Scientist: The target is the bacterial transcription termination/antitermination protein NusG: MKWYVVNVLVGKEKKIKKLLKERIRKENLSEHFEEIYIPSEKIKKKSRGKQKEVNQRIFPGYILVRMEMNDKTWHVVKNTNGIGGFVSAESEPMTLSDEKVSKIKNESEDRRSTLQKKTDFRVGEKVRIIDGPFASFNGVVENILSEKSKLRVMVSIFGRKTPVELDYDQVKKDK

The starting design is an 80-residue minibinder: SEEELEEFLEQFINFLQDMYENFEDDWEEFSEIFSEILKDLEEELENSDLTDEEILEIFKEYYGKFRELYEKMMIKWLLN

Computed backbone of the complex, before any changes:
């Protein structure tokens, strides 16, 4: 069996996982599938205070499936409602090593010690984004998420104000 | 609908930040292509009297372009 990457409808990953499991069972193909994994991270940190769960989705609209590849298994996956197909590299469904998938699953195993950063930003402060996809945009600090070492910033983009959670080092105070 | 537009925009914006966070080490390599796509989107939104439905379709089109870029970044990361 190998790991495959499957495109699914964004936001429907859990529903599609259930549908796929049911179809596998109905088609009597359960022995050709080992696992269906939704690559999202739930981070529970024991820190200075309450435990908090952080669900971080690695790639919205994709799931990982450990399966044997043959005509029957391919068809049951491809034809499940909400599945777009297999992600391909060089015209063939790409595969992931077991080691790579283990790293994806074990994000809490050893992330470099994430010492919580301190910040002197304040709620209501005008800021400029200096790094990442929204570099050069302006915003206003809406909230400080100390447990994540992040700022919730109302960013003025596309003619609208939209909240974005940014790292402290993506932002500087706007003079 | 306006509600549908606002919900999609929030998902879209969060997806763009997720691209950066997930592939921070590779961001420099893709940032120029990312910025070109973003600039095209901004220009398309500025140049006309668009209905909410037209704006939503533009966001869906560009979301698709950013997802294609994300998939290339993901494949590169997975193969390393």
């Amino acid at each position: 069996m190998k790991w495959y990457v499957v495109n699914v409808l964004v936001g429907k990953e859990k529903k599609i996982k259930k549908l796929l499991k049911e179809r596998i069972r109905k088609e009597n193909l359960s022995e050709h599938f080992e696992e269906i994994y939704i690559p999202s991270e739930k981070i529970k940190k024991k820190s200075r205070g309450k435990q908090k769960e952080v669900n971080q989705r690695i790639f919205p609209g994709y799931i990982l499936v450990r399966m044997e590849m043959n005509d029957k298994t391919w068809h049951v996956v491809k034809n499940t409602n909400g599945i777009g197909g297999f992600v391909s590299a060089e015209s063939e469904p790409m595969t992931l090593s077991d080691e790579k998938v283990s790293k994806i699953k074990n994000e809490s195993e050893d992330r470099r010690s994430t010492l919580q950063k301190k910040t002197d930003f304040r709620v209501g402060e005008k800021v400029r984004i200096i790094d990442g996809p929204f570099a050069s945009f302006n915003g206003v600090v809406e909230n400080i998420l100390s447990e994540k070492s992040k700022l919730r910033v109302m960013v003025s983009i596309f003619g609208r104000k939209t909240p974005v959670e940014l790292d402290y080092d993506q932002v500087k105070k706007d003079k | 609908s306006e509600e549908e537009l606002e919900e999609f925009l929030e998902q879209f914006i969060n997806f763009l930040q997720d691209m950066y966070e997930n592939f921070e080490d590779d961001w420099e390599e893709f940032s120029e292509i990312f910025s070109e796509i973003l600039k095209d989107l901004e220009e398309e939104l500025e140049n006309s009297d668009l209905t909410d439905e037209e704006i939503l379709e533009i966001f869906k089109e560009y979301y698709g372009k950013f997802r294609e870029l994300y998939e290339k970044m993901m494949i590169k990361w997975l193969l390393n």

How does it sit?

Colleague: Its first helix lies along the target's Asp131 to Phe137 and Ile157 to Gln170 stretches, while its second reaches target Phe59, Tyr62, Val87 and Met94. These complexes are modeled, and every binding outcome is a prediction drawn from them, not a measurement.

Scientist: Is binding preserved in the binder's E71K mutant?

Colleague: Yes, it's predicted to be essentially preserved. Binder Glu71 hydrogen-bonds to target Tyr62 and rests against Val87, whereas lysine only grazes them. Binder Met74 picks up contact with that valine, which may compensate. The starting design remains the running best.

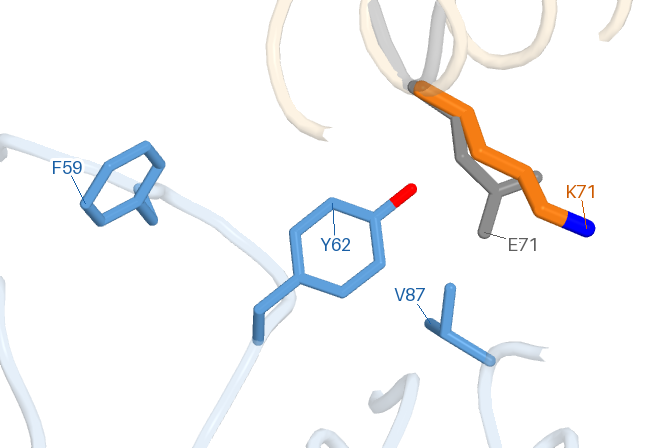
E71K beside target Tyr62 and Val87, with the old side chain gray, the new one orange and target residues blue. Throughout, dashed lines are the polar contacts of just the one model drawn; the text goes by what most predictions agree on, which may be fewer bonds.

Scientist: If R67H were made, would binding suffer?

Colleague: No, it's expected to hold steady. Binder Arg67 hydrogen-bonds to the backbone of target Pro60, while histidine leans on target Tyr62 instead. It looks like an even trade, and it isn't kept.

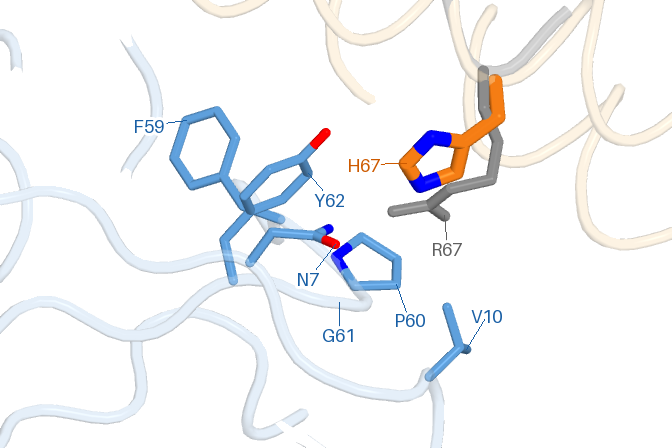
R67H near target Pro60 and Tyr62.

Scientist: Is binding enhanced by Y20P?

Colleague: No, predicted binding is greatly diminished. Binder Tyr20 hydrogen-bonds to target Asp131 and fits against Gly132, Pro133 and Gln170. The mutant can't be placed reliably and is dropped. Proline removes the ring and hydroxyl and tends to disrupt helices, any of which could matter.

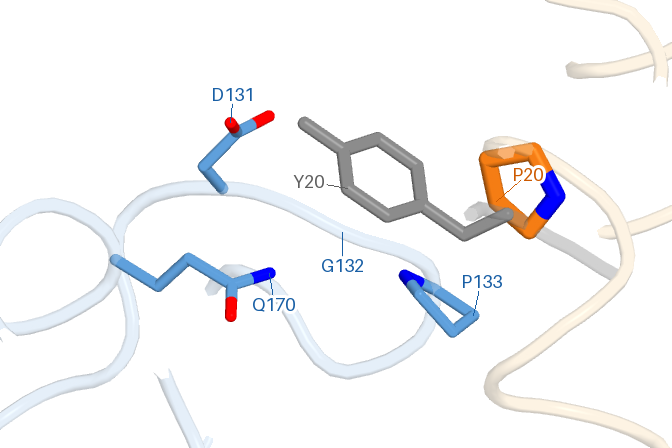
Y20P with target Asp131, Gly132, Pro133 and Gln170.

Scientist: Tighter or looser after L38P/I75V/L78I?

Colleague: Much looser in the model, so none is kept. Binder position 38 loses target Phe158 and position 75 loses target Val87, while 78 keeps its partners. Binder Glu42 gains a hydrogen bond to target Phe158's backbone. Proline may distort the first helix, but its effect isn't isolated.

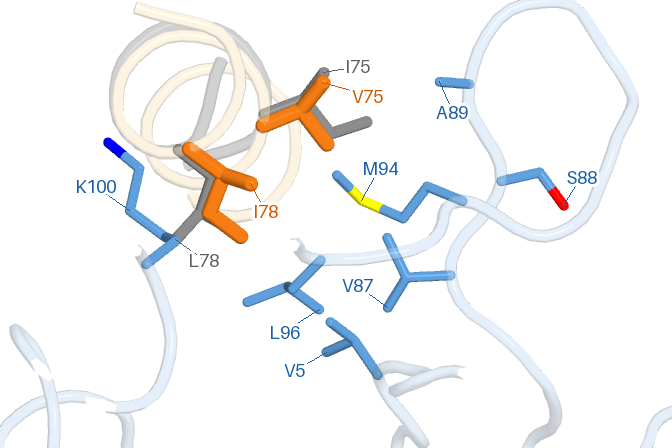
L78I and I75V near target Val87, Met94 and Leu96.

Scientist: How does E6K change affinity?

Colleague: The prediction is that it probably leaves it unchanged. Binder Glu6 only brushes target Arg160, and lysine finds no lasting partner, so there seems little to lose. New contacts elsewhere, including binder Glu10 with target Pro163, bring no clear gain. Glu6 stays.

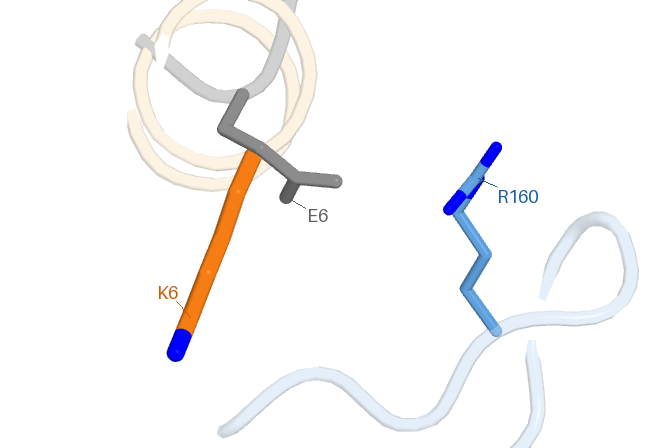
E6K near target Arg160.

Scientist: Is binding preserved in the I13V/L38R/E42Q mutant?

Colleague: Preserved and improved, by prediction, and this becomes the running best. Binder Arg38 keeps leucine's contacts with target Phe137 and Phe158 and adds hydrogen bonds to the backbone of Pro133 and Ala135. Arginine may suit this spot because its long stem can lie against rings while its tip reaches carbonyls.

The smaller binder Val13 retains target Phe134, Thr162 and Val164 but gives up Ile157 and Phe158. Binder Gln42 touches the same rings as glutamate did, and binder Glu2 gains a salt bridge to target Arg160. No single mutation can take the credit.

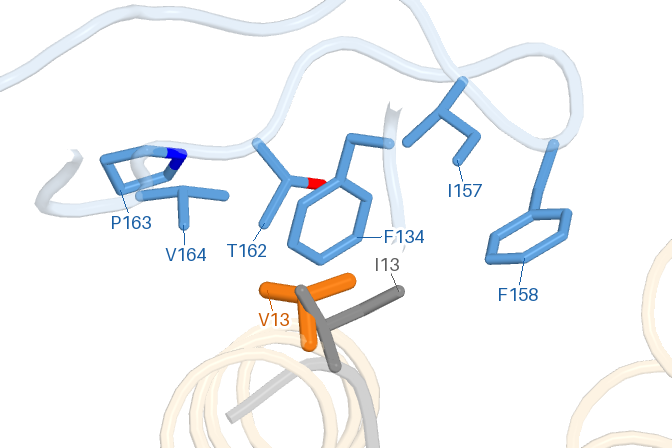
I13V among target Phe134, Ile157, Phe158, Thr162 and Val164.

Scientist: If N14D were added, would binding suffer?

Colleague: No, computed binding holds steady. Binder Asn14 hardly reaches target Pro163, and aspartate has no stable contact, suggesting a peripheral position. Binder Gln17 slips off target Val164 at no evident cost. The mutation isn't carried forward.

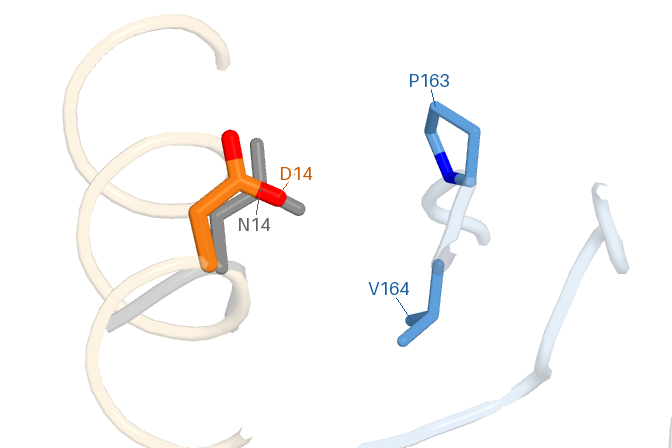
N14D near target Pro163 and Val164.

Scientist: Does F12I enhance binding?

Colleague: No, it's predicted to be essentially unaltered. Isoleucine loses binder Phe12's contact with target Phe158, but binder Leu9 now meets that ring, perhaps covering the loss. Phe12 stays.

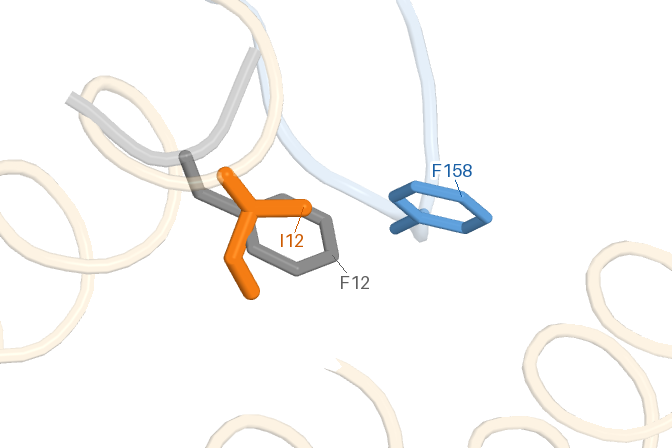
F12I beside target Phe158.

Scientist: Tighter or looser after L16E/Q17N/I75F?

Colleague: Far looser, by prediction, so the running best stands. In it, binder Leu16 covers target Pro133 and Phe134, binder Gln17 hydrogen-bonds to target Gln170, and binder Ile75 touches target Val87. The mutant has no trustworthy arrangement to inspect. A charge on that nonpolar patch could be costly, though the shorter amide or bulkier ring may contribute.

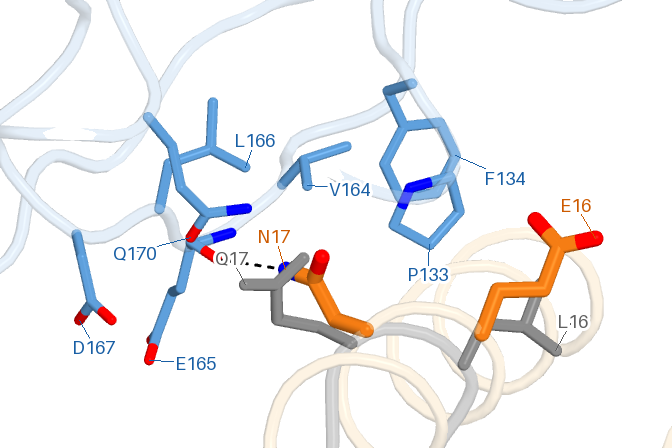
Q17N and L16E near target Pro133, Phe134, Val164 and Gln170.

Scientist: How does Y20S/D52Y/I75W change affinity?

Colleague: It probably lowers it sharply, according to the model, and all are discarded. The placement is uncertain, so I can only infer why. Serine is too small to replace binder Tyr20 against target Pro133, tyrosine can't make binder Asp52's salt bridge to target Arg160, and tryptophan might crowd target Val87.

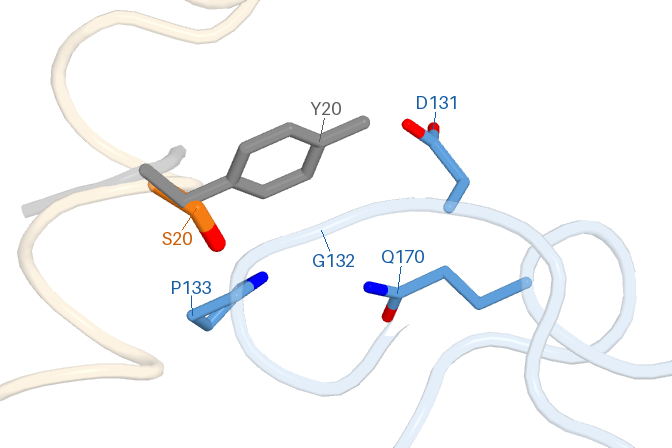
Y20S with target Asp131, Pro133 and Gln170.

Scientist: Is binding preserved with W77F?

Colleague: Yes, essentially preserved in the prediction. Like binder Trp77, phenylalanine sits against target Arg57, Phe59 and Lys100 and keeps the backbone hydrogen bond to that lysine, though it loses target Ile104. A smaller ring seems sufficient, but it isn't adopted.

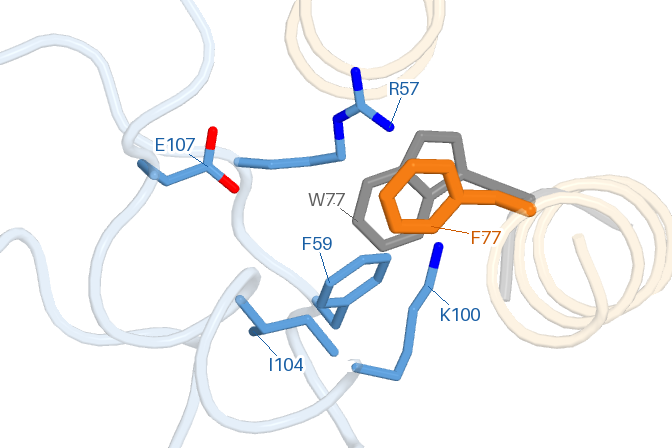
W77F among target Arg57, Phe59, Lys100 and Ile104.

Scientist: Would binding suffer with E2D?

Colleague: No, it's expected to hold steady. Either acid forms the salt bridge with target Arg160, so length seems unimportant here. The binder keeps Glu2.

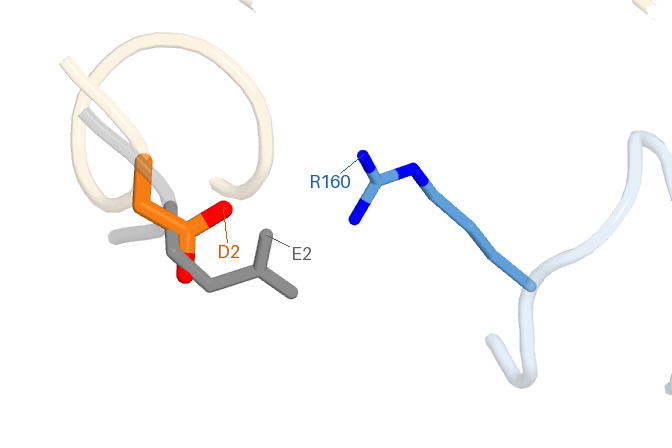
E2D beside target Arg160.

Scientist: Is binding enhanced by L5M/Y20E/M74F?

Colleague: No, modeled binding is severely diminished, with no dependable placement, and the mutant is set aside. Glutamate removes binder Tyr20's ring and could repel target Asp131. But binder Leu5's fit against target Arg160 and binder Met74's against target Phe59 and Tyr62 may also be disturbed.

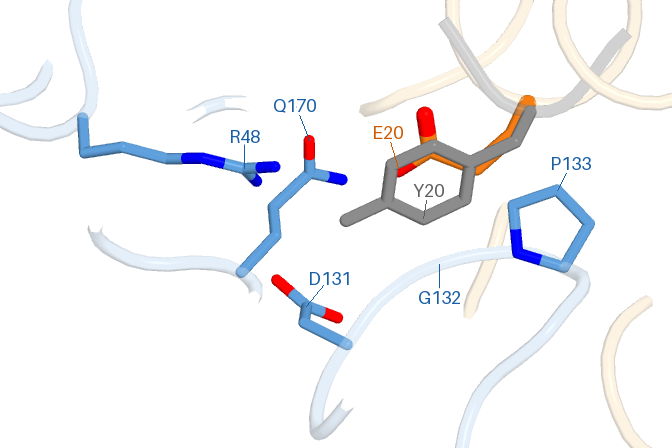
Y20E near target Asp131, Pro133 and Gln170.

Scientist: Tighter or looser after E71Q?

Colleague: Neither, really, in the prediction. In the running best, binder Glu71 rests against target Tyr62 and Val87; glutamine hydrogen-bonds to that tyrosine, while binder Tyr70 stops packing against target Phe59. Together with E71K, this suggests the negative charge is dispensable. Glu71 stays.

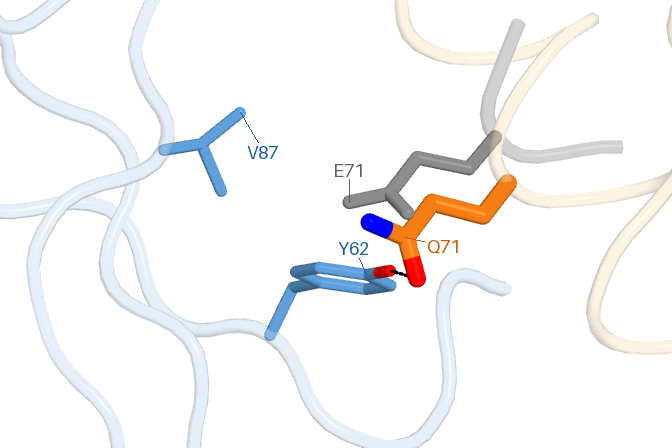
E71Q with target Tyr62 and Val87.

Scientist: What does E2D/Y20L/E21F do to affinity?

Colleague: Predicted affinity probably falls a long way, and the model can't settle on a binding position. Leucine can't supply binder Tyr20's hydrogen bond to target Asp131, nor phenylalanine binder Glu21's salt bridge to target Lys150. Since E2D alone is neutral, suspicion falls on those two mutations. None is kept.

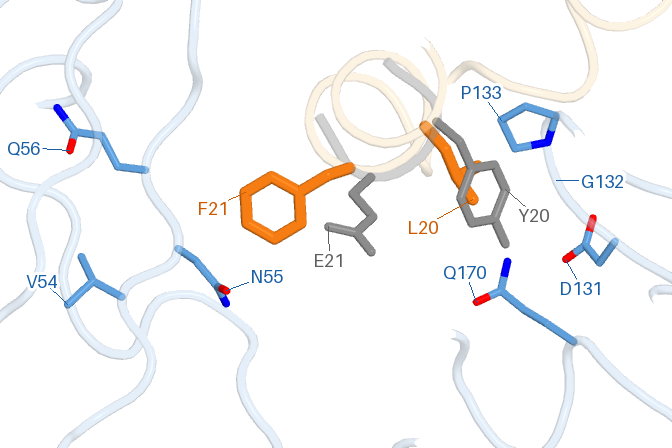
Y20L and E21F near target Gln56, Asp131, Pro133 and Gln170.

Scientist: Is binding preserved in the N22D mutant?

Colleague: It's predicted to be preserved and improved, making this the running best. Binder Asp22 keeps asparagine's contacts with target Arg57 and its hydrogen bond to the backbone of Ile58, and adds one to the backbone of target Phe59. A carboxylate accepts hydrogen bonds well from backbone amides, and the nearby arginine may favor its charge.

Elsewhere, binder Phe15 meets target Pro60 and binder Leu78 meets target Lys100, while binder Tyr70 loses its hydrogen bond to target Ile58, so the gain may not be purely local.

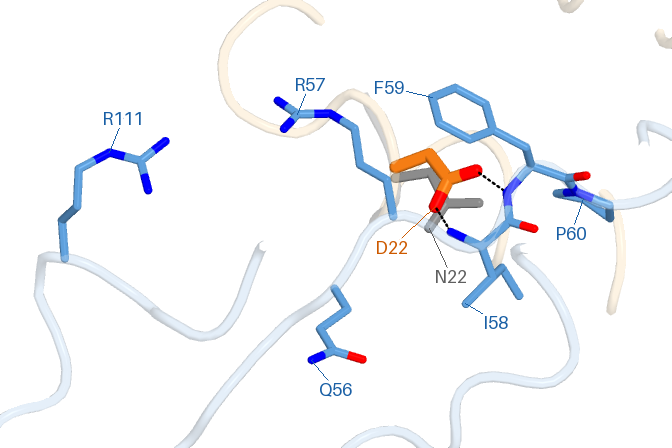
N22D beside target Arg57, Ile58 and Phe59.

Scientist: If L16R were made, would binding suffer?

Colleague: Yes, predicted binding would suffer badly, so binder Leu16 stays. Arginine still touches target Pro133 and Phe134 and even adds a hydrogen bond to the proline's backbone, with mixed changes elsewhere. The contacts alone don't explain the drop; burying a charge on a nonpolar surface might.

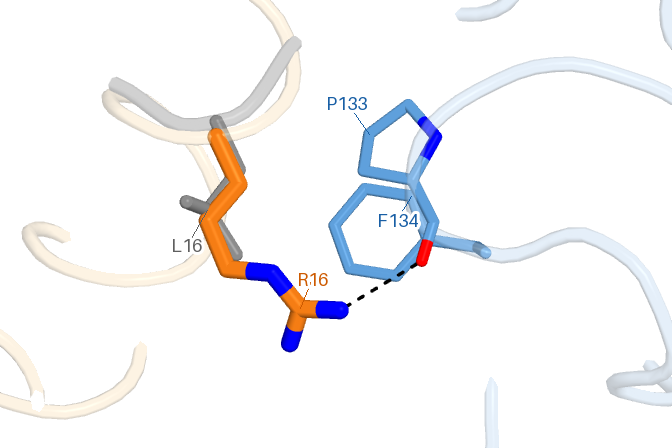
L16R against target Pro133 and Phe134.

Scientist: Which design is best overall?

Colleague: The one carrying I13V/N22D/L38R/E42Q, predicted to bind far better than the start, with a confidently modeled interface: SEEELEEFLEQFVNFLQDMYEDFEDDWEEFSEIFSEIRKDLQEELENSDLTDEEILEIFKEYYGKFRELYEKMMIKWLLN

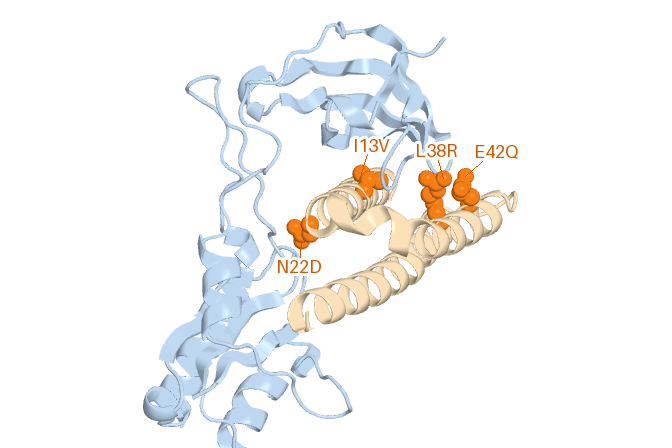
The final complex, with the target pale blue, the binder pale orange and the side chains changed by I13V/N22D/L38R/E42Q as orange spheres.

Scientist: So what does this target want from a binder?

Colleague: The predictions favor nonpolar Leu16 and aromatic, hydrogen-bonding Tyr20 on the binder, around target Pro133. Every mutant replacing Tyr20 fares far worse, though only proline is tried alone. They also favor polar side chains that reach target backbone: Asp22, and Arg38 in company with Val13 and Gln42. On the binder's second helix, hydrophobic Met74, Ile75 and Leu78 supply packing, alongside either tryptophan or phenylalanine at 77.

Binder positions 2, 6, 12, 14, 67 and 71 tolerate the substitutions tried singly. The predictions argue against proline within the first helix, losing the tyrosine at 20, and putting a charge at 16, even one that brings an extra hydrogen bond.